Nanobody variants against the bacterial molybdopterin synthase sulfur carrier subunit

Target: MATVIFFASIREDLGTNQMSVDIESGTRVSALINALATMNGPEWGAILKAENIKIAVNQELITSDIELNAQDEVAFFPPVTGG

Starting nanobody and first template, numbered sequentially along the chain: QVQLQESGGGLVQAGGSLRLSCTTSGFTDSDYILSWFRQAPGEEREFVGAITWKYGIAKYADSVKGRFTISRDNAKNTFYLQMNSLKTEDTAVYYCAKRDSGYRDYRSPEYDYWGQGTQVTVSS

Structure prediction before any mutation:
């Protein structure tokens, strides 16, 4: 199973810090986000697709819509802010 | 008309495995949630797991995580519940359910369409 982790304000906005999801290898990060919005509602899509969101896969920041493996860790961060 | 049909229920010994099927018909939208719920006598329906039809991404209740797996076959309009390491407390009527993409908690039993249920009995 893949692990999805939500940090800082994203954790607070969604009301959870992590979840486990069952995905097929080859699933794109965009498909994961869309599925989470399908399951949890459109506000999840709005939050996770926000322009300034950072995404890391297996602790490496991504800059493109990569394919995931079934055991990957996907983390969502808000941008670093001074307040 | 949307219809859901469960199959594959039966009697199985504890520690055994069973695979349930749910066939959907009369609905062609690609962006919906399919779920399994179960209900033991005198209990409320309990969420077991859900899958997004379009994306094939699944979530499970903590009580079954690691033992149960949901999968789908889009070509057959069918999704499955593979139940492994069955326990006597898994004994229940199992229902499949379907709804459009969620603005509601997928663990809530507020689903649009339900199957008739299939009995799973786990003997010790």
């Amino acid at each position: 199973m893949a692990t999805v982790i939500f940090f800082a304000s994203i954790r607070e906005d969604l009301g959870t810090n992590q979840m486990s999801v069952d995905i097929e290898s080859g699933t794109r990060v965009s498909a994961l986000i869309n599925a989470l919005a399908t399951m949890n509602g459109p506000e999840w899509g709005a939050i996770l697709k926000a322009e300034n969101i950072k995404i890391a896969v297996n602790q490496e920041l991504i800059t493109s819509d990569i394919e995931l493996n079934a055991q990957d860790e996907v983390a969502f961060f808000p941008p670093v802010t001074g307040g | 008309q949307v219809q859901l049909q469960e199959s594959g229920g039966g009697l199985v010994q504890a520690g055994g495995s069973l695979r349930l099927s749910c066939t959907t018909s009369g609905f062609t939208d690609s962006d919906y949630i399919l779920s399994w719920f179960r209900q033991a006598p005198g209990e409320e329906r309990e969420f077991v797991g859900a899958i997004t039809w379009k994306y094939g991404i699944a979530k499970y209740a903590d009580s079954v995580k690691g033992r149960f797996t949901i999968s789908r076959d889009n070509a057959k309009n069918t999704f499955y519940l593979q139940m492994n390491s069955l326990k006597t407390e898994d004994t229940a009527v199992y229902y499949c359910a379907k709804r459009d993409s969620g603005y509601r908690d997928y663990r809530s039993p507020e689903y649009d369409y339900w199957g008739q249920g299939t009995q799973v009995t786990v003997s010790s």

All structures and outcomes here come from comparing computational predictions, and none is measured.

Assuming the binder acquires tyrosine 55 to leucine and isoleucine 57 to valine, both in CDR2, the complex is predicted to be less stable. In the template, Tyr55 lies against the target's helical Ala31, Asn34 and Ala35, and Ile57 against its Ile23, Leu32 and Ala35. The smaller side chains may cover this patch less fully, but the variant has no reliable pose and neither change can be singled out. The template stays.

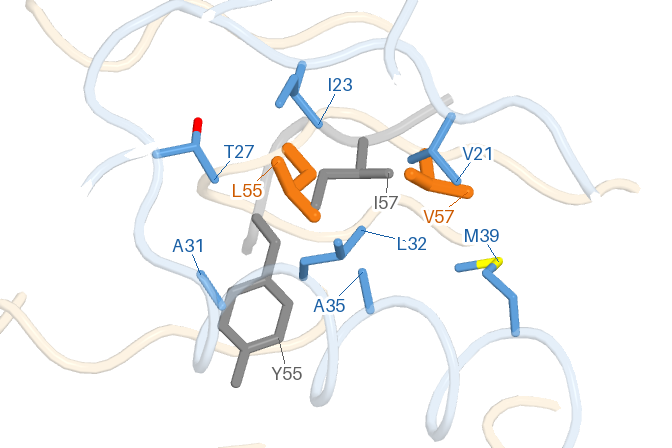
Tyrosine 55 to leucine and isoleucine 57 to valine, with old side chains gray, new ones orange and target residues, including Ile23, Ala31, Leu32 and Ala35, blue. Here and below, any dashes link polar atoms that lie close in one sampled model; only those that persist from model to model count as bonds in the text.

Alanine 50 to tyrosine, in CDR2, is predicted to be unfavorable and is dropped. Ala50 only grazes the target's Met39. The variant cannot be placed with confidence, so a lack of room for the ring is only an inference.

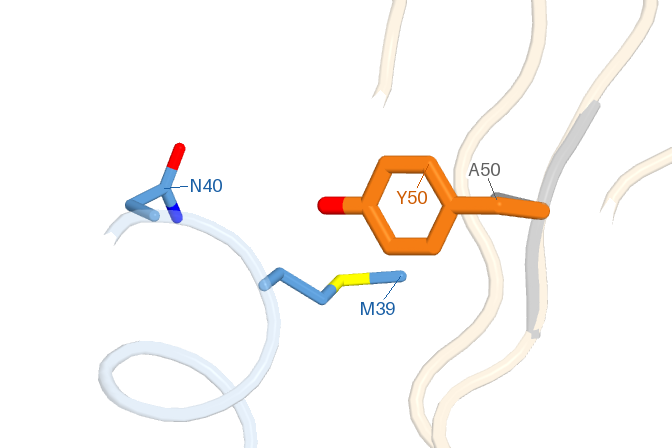
Alanine 50 to tyrosine, laid onto the template's pose, near target Met39 and Asn40.

With isoleucine 33 to tyrosine in CDR1 and isoleucine 57 to tryptophan in CDR2, the nanobody is expected to bind worse. The binder's Ile33 rests on the target's Thr38 and Met39, while Ile57 fills the hydrophobic patch around target Leu32. Aromatic rings may overfill these sites, though no dependable pose shows it. Neither change is kept.

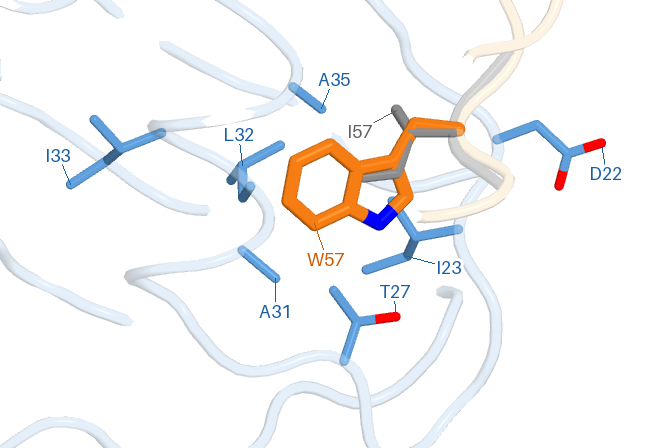
Isoleucine 57 to tryptophan, laid onto the template's pose, near target Ile23, Leu32 and Ala35.

Following serine 101 to glycine, in CDR3, predicted affinity stays about level with the template, which is retained. Ser101 sits against the target's Thr38, whereas glycine hardly reaches it. This suggests that the serine side chain brings little net benefit.

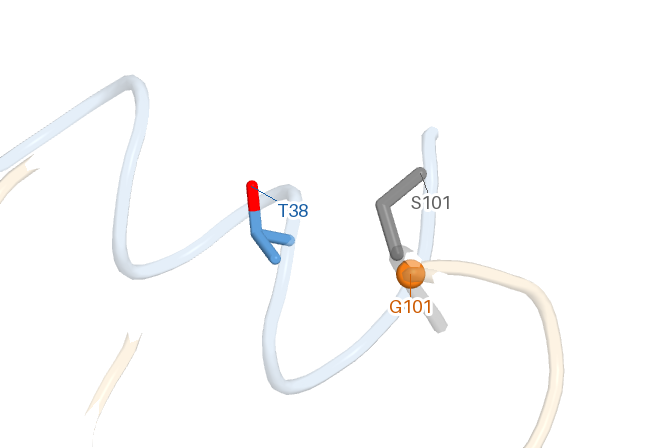
Serine 101 to glycine beside target Thr38.

If the binder takes isoleucine 33 to tyrosine alone, the modelled complex is less stable, and the change is set aside. The template's fit against target Thr38 and Met39 gives way to an uncertain pose. Tyrosine is thus a liability even without Trp57, perhaps because the site suits a compact aliphatic group better than a long ring.

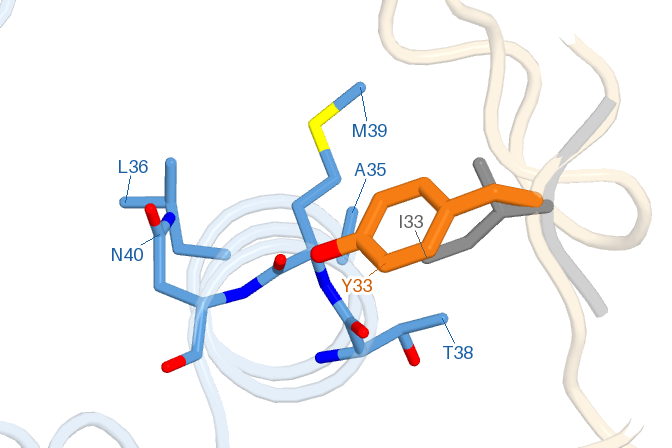
Isoleucine 33 to tyrosine, laid onto the template's pose, near target Ala35, Thr38 and Met39.

Tyrosine 32 to phenylalanine in CDR1, with serine 101 to alanine in CDR3, is computed to be favorable, and this variant becomes the template. Tyr32 has no consistent target contact, while Phe32 brushes the target's Thr38. Ala101 leans on that threonine as serine does, and the binder's Lys59 loses contact with target Met19. Each change removes a hydroxyl, which may make burial near Thr38 easier, but the gain belongs to the pair.

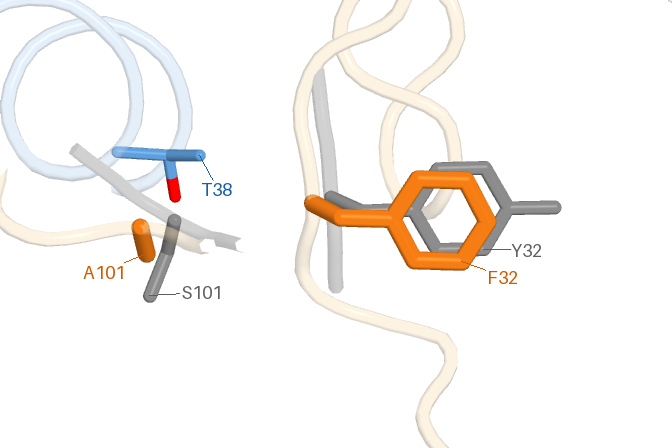
Tyrosine 32 to phenylalanine and serine 101 to alanine around target Thr38.

The glycine 102 to asparagine variant is predicted to bind far worse and is discarded. Gly102, in CDR3, skims the target's Thr38, Gly41 and Pro42, and with asparagine there is no trustworthy pose. The loop may need glycine's small size or backbone freedom to pass the end of the target helix.

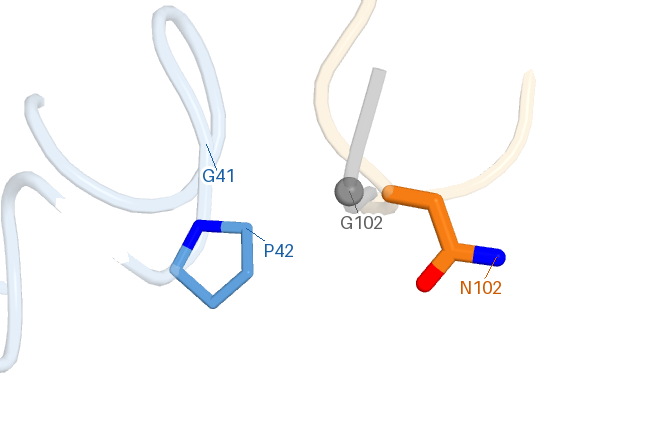
Glycine 102 to asparagine near target Gly41 and Pro42.

After threonine 52 to tyrosine, in CDR2, predicted affinity falls sharply, so threonine stays. Thr52 sits centrally, against the target's Ala35, Thr38 and Met39. The variant's placement is unresolved, but a large ring in a space that fits threonine would plausibly hold the binder off the helix.

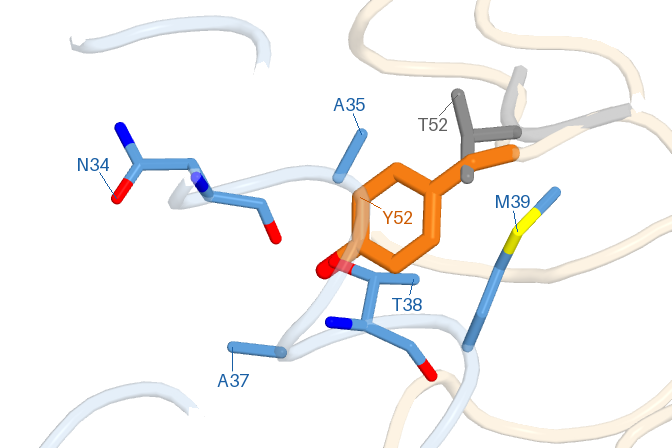
Threonine 52 to tyrosine, laid onto the template's pose, near target Ala35, Thr38 and Met39.

Should the binder acquire threonine 52 to leucine and tyrosine 55 to tryptophan, the complex is expected to be less stable. The original residues together cover the target helix from Ala31 to Met39. Both replacements are larger and may crowd it, although the pose is unreliable and their effects cannot be separated. The template is unchanged.

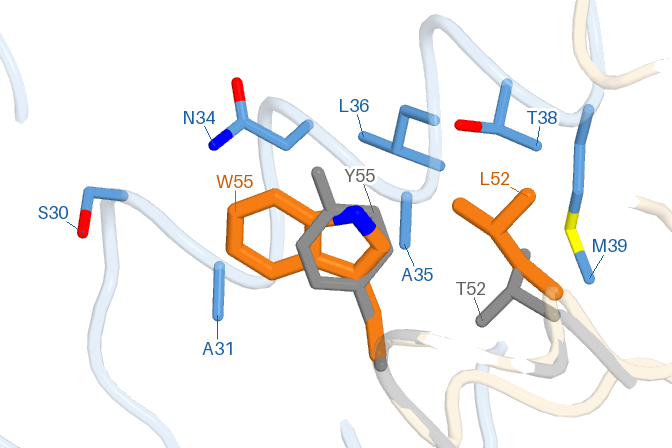
Threonine 52 to leucine and tyrosine 55 to tryptophan, laid onto the template's pose, along target Ala31, Asn34, Ala35, Thr38 and Met39.

Serine 30 to aspartate, in CDR1, is favorable in the prediction and joins the template. Neither residue makes a lasting contact with the target, though the binder's Lys59 regains its contact with target Met19. An indirect effect on loop shape is possible, but the contacts at position 30 do not explain the gain.

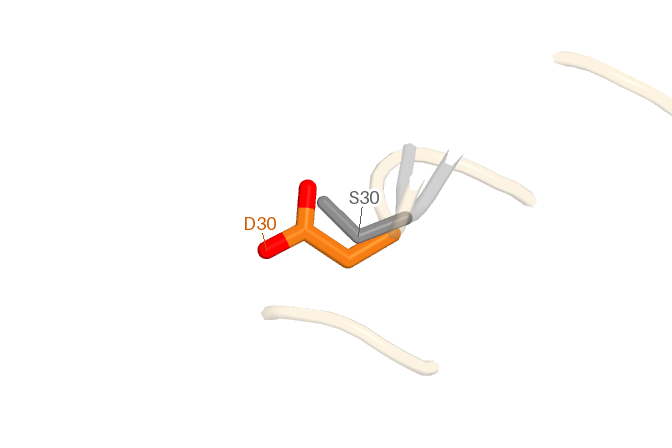
Serine 30 to aspartate, with no target residue close enough to draw.

With arginine 104 to serine, in CDR3, predicted binding is about the same, and arginine is retained. Arg104 lightly touches the target's Asn40, and serine has similarly faint contact with its Met39 and Asn40. The long, charged side chain seems to contribute little in this template.

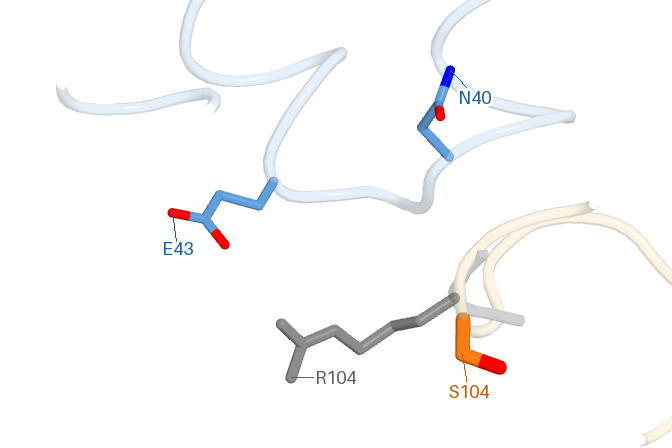
Arginine 104 to serine near target Asn40 and Glu43.

Following glycine 56 to aspartate and alanine 58 to serine, both in CDR2, computed affinity drops steeply, and neither is kept. Gly56 just reaches the target's Asp22, whereas Asp56 puts a negative charge close to its Glu24. Position 58 keeps its backbone-to-backbone hydrogen bond with target Asp22. Repulsion from this acidic stretch is a likely cause, although neither change is tested alone.

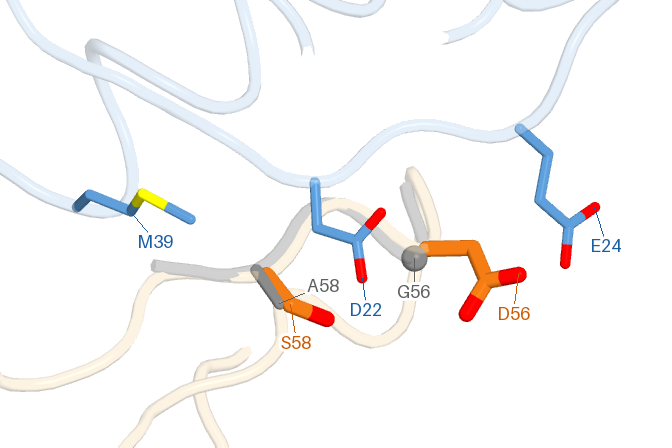
Glycine 56 to aspartate and alanine 58 to serine, with target Asp22, Glu24 and Met39.

Assuming the binder takes tyrosine 55 to glycine, the modelled complex is much less stable, so tyrosine stays. Glycine offers nothing to replace the ring's contacts with target Ala31, Asn34 and Ala35. Elsewhere, the binder's Asp31 gains packing against target Thr38, but its Ile57 leaves target Thr27, Lys59 leaves target Met19, and Tyr106 loses a backbone hydrogen bond to target Met39. The ring appears both to cover the helix and to steady the wider interface.

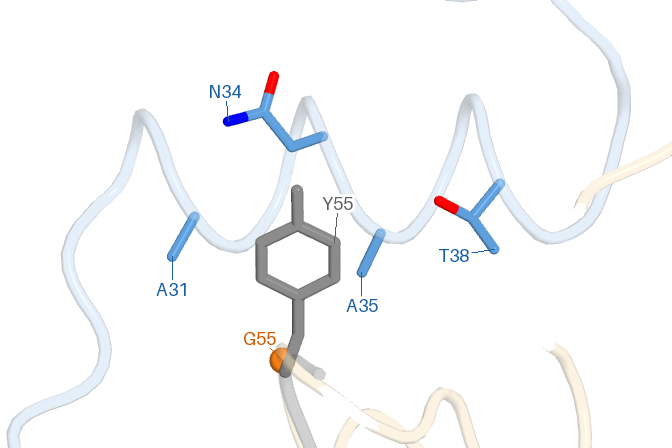
Tyrosine 55 to glycine beside target Ala31, Asn34, Ala35 and Thr38.

Arginine 104 to histidine has essentially no predicted effect and is not adopted. A glancing contact with target Asn40 is traded for one with Met39, and the binder's Ile57 loses touch with target Thr27. As with serine, position 104 looks tolerant in this template.

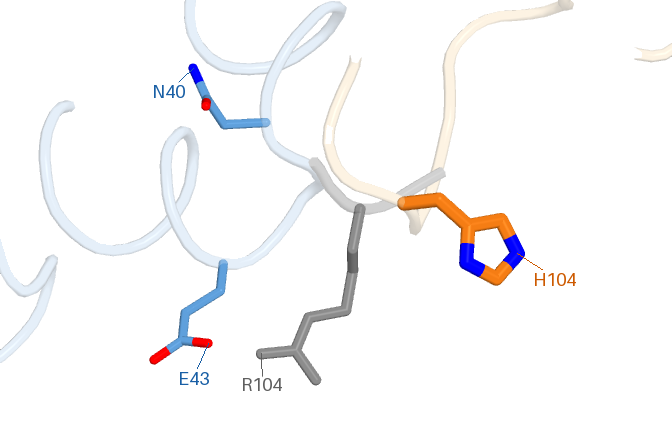
Arginine 104 to histidine near target Asn40 and Glu43.

The tyrosine 103 to serine variant is expected to bind much like the template, which stands. This CDR3 tyrosine only skirts the target from Thr38 to Gly41, and serine does likewise from Asn40 to Pro42. The binder's Lys59 also loses its hydrogen bond to the backbone of target Ser20, so neither the ring nor that bond seems essential.

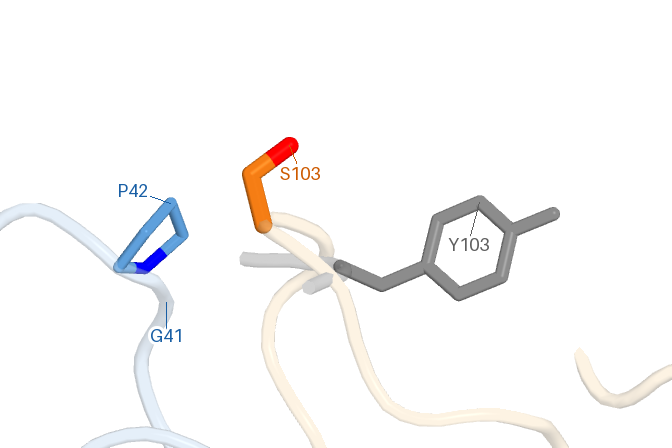
Tyrosine 103 to serine near target Gly41 and Pro42.

After aspartate 105 to threonine, in CDR3, predicted affinity increases, and the variant becomes the template. Asp105 has marginal contact with target Met39, and threonine has no persistent contact at all. The binder's Ile57 gains the target's Val21 and Met39 while leaving Thr27, and its Lys59 loses both target Met19 and the Ser20 hydrogen bond. Removing a negative charge near an acidic target may help, as may the resettling of Ile57, but the contacts give no clear cause.

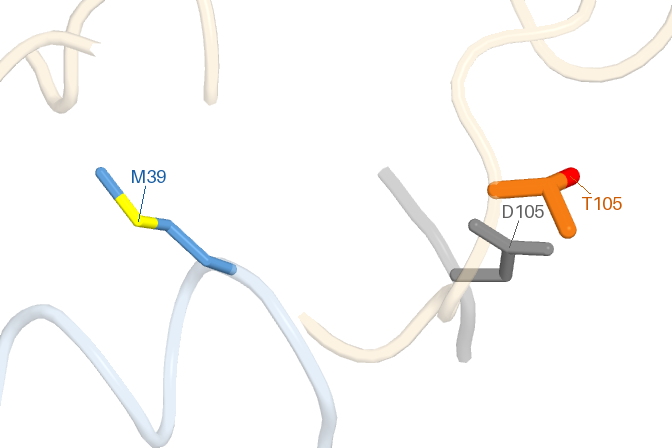
Aspartate 105 to threonine near target Met39.

If the binder acquires tyrosine 106 to phenylalanine, in CDR3, the complex is predicted to be more stable, and the change is carried forward. In the template Tyr106 scarcely meets target Met39, whereas Phe106 settles against it. The binder's Arg99 also gains packing with target Met39, Lys59 with Met19 and Arg104 with Asn40. In exchange, its Ile57 leaves Met39 and Gly102 loses a backbone hydrogen bond to target Thr38. Without the hydroxyl, the ring probably fits the nonpolar methionine better.

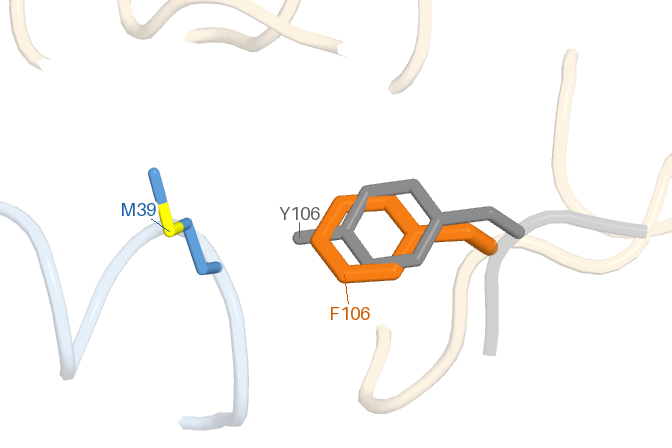
Tyrosine 106 to phenylalanine beside target Met39.

Alanine 101 to tryptophan is computed to be unfavorable, so alanine remains. Tryptophan keeps the contact with target Thr38 and adds Pro42, but the binder's Arg104 comes away from target Asn40. The bulky ring may displace CDR3 enough to outweigh the extra surface it covers.

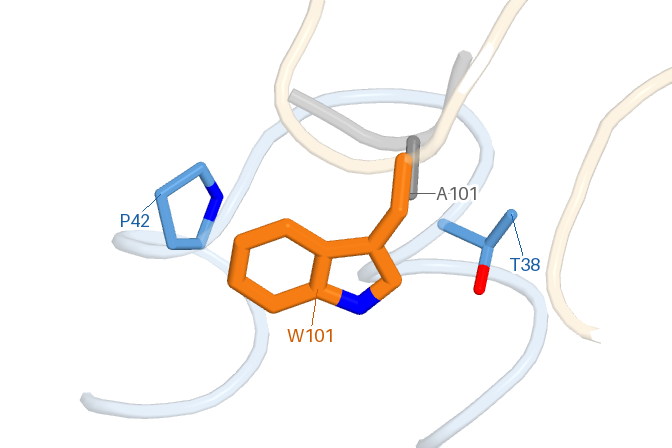
Alanine 101 to tryptophan beside target Thr38 and Pro42.

With phenylalanine 106 to valine, the nanobody is predicted to bind far worse, and the template keeps phenylalanine. Valine does not maintain the ring's contact with target Met39. The binder's Arg99 also loses its packing there, Lys59 leaves target Met19, and Arg104 loses a salt bridge to target Glu43. Hydrophobicity alone seems insufficient, and the ring's reach may help organize its neighbors.

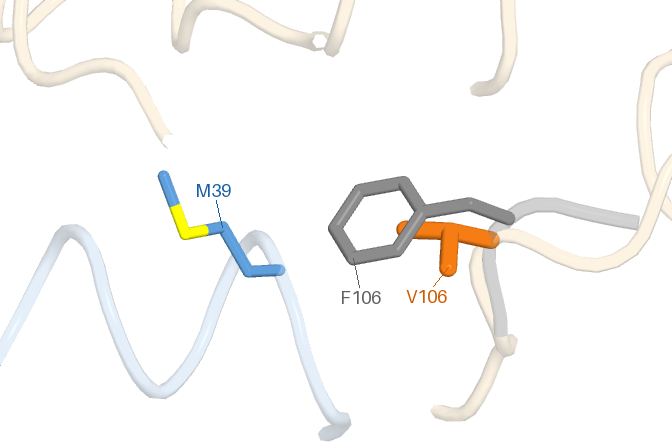
Phenylalanine 106 to valine near target Met39.

The best design overall carries serine 30 to aspartate, tyrosine 32 to phenylalanine, serine 101 to alanine, aspartate 105 to threonine and tyrosine 106 to phenylalanine. It ranks far above the start in the predictions, and its interface is modelled with confidence.

Final nanobody: QVQLQESGGGLVQAGGSLRLSCTTSGFTDDDFILSWFRQAPGEEREFVGAITWKYGIAKYADSVKGRFTISRDNAKNTFYLQMNSLKTEDTAVYYCAKRDAGYRTFRSPEYDYWGQGTQVTVSS

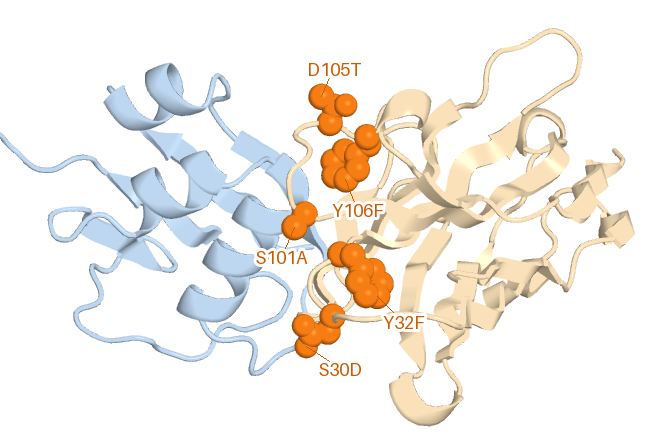
The whole final complex, with the target pale blue, the binder pale orange and side chains that differ from the start as orange spheres.

The predictions favor a binder that closely covers the target helix from Ala31 to Met39. Compact side chains suit the center: the binder's Ile33 and Thr52 over target Thr38 and Met39, Ala101 against Thr38, and Ile57 among target Val21, Ile23, Leu32 and Ala35. Aromatic rings are favored on either side, with Tyr55 over target Ala31, Asn34 and Ala35, and Phe106 on Met39.

Around this core, the binder's Ala58 backbone and framework Tyr60 hydrogen bond to target Asp22, Lys59 spans target Met19 and Met39, and Arg99 hydrogen bonds to the backbone of target Thr38 and Met39. Arg104 forms a salt bridge with target Glu43 in the final model, so its tolerance of change in an earlier template may not carry over.

The predictions argue against large rings at binder positions 33, 50, 52 and 101, against replacing Gly102 with asparagine, and against removing the rings at 55 and 106. Less certainly, they disfavor negative charge near target Glu24. The changes they reward are modest in size: shedding hydroxyls near target Thr38 and Met39, and adjusting loop residues just outside the contact surface.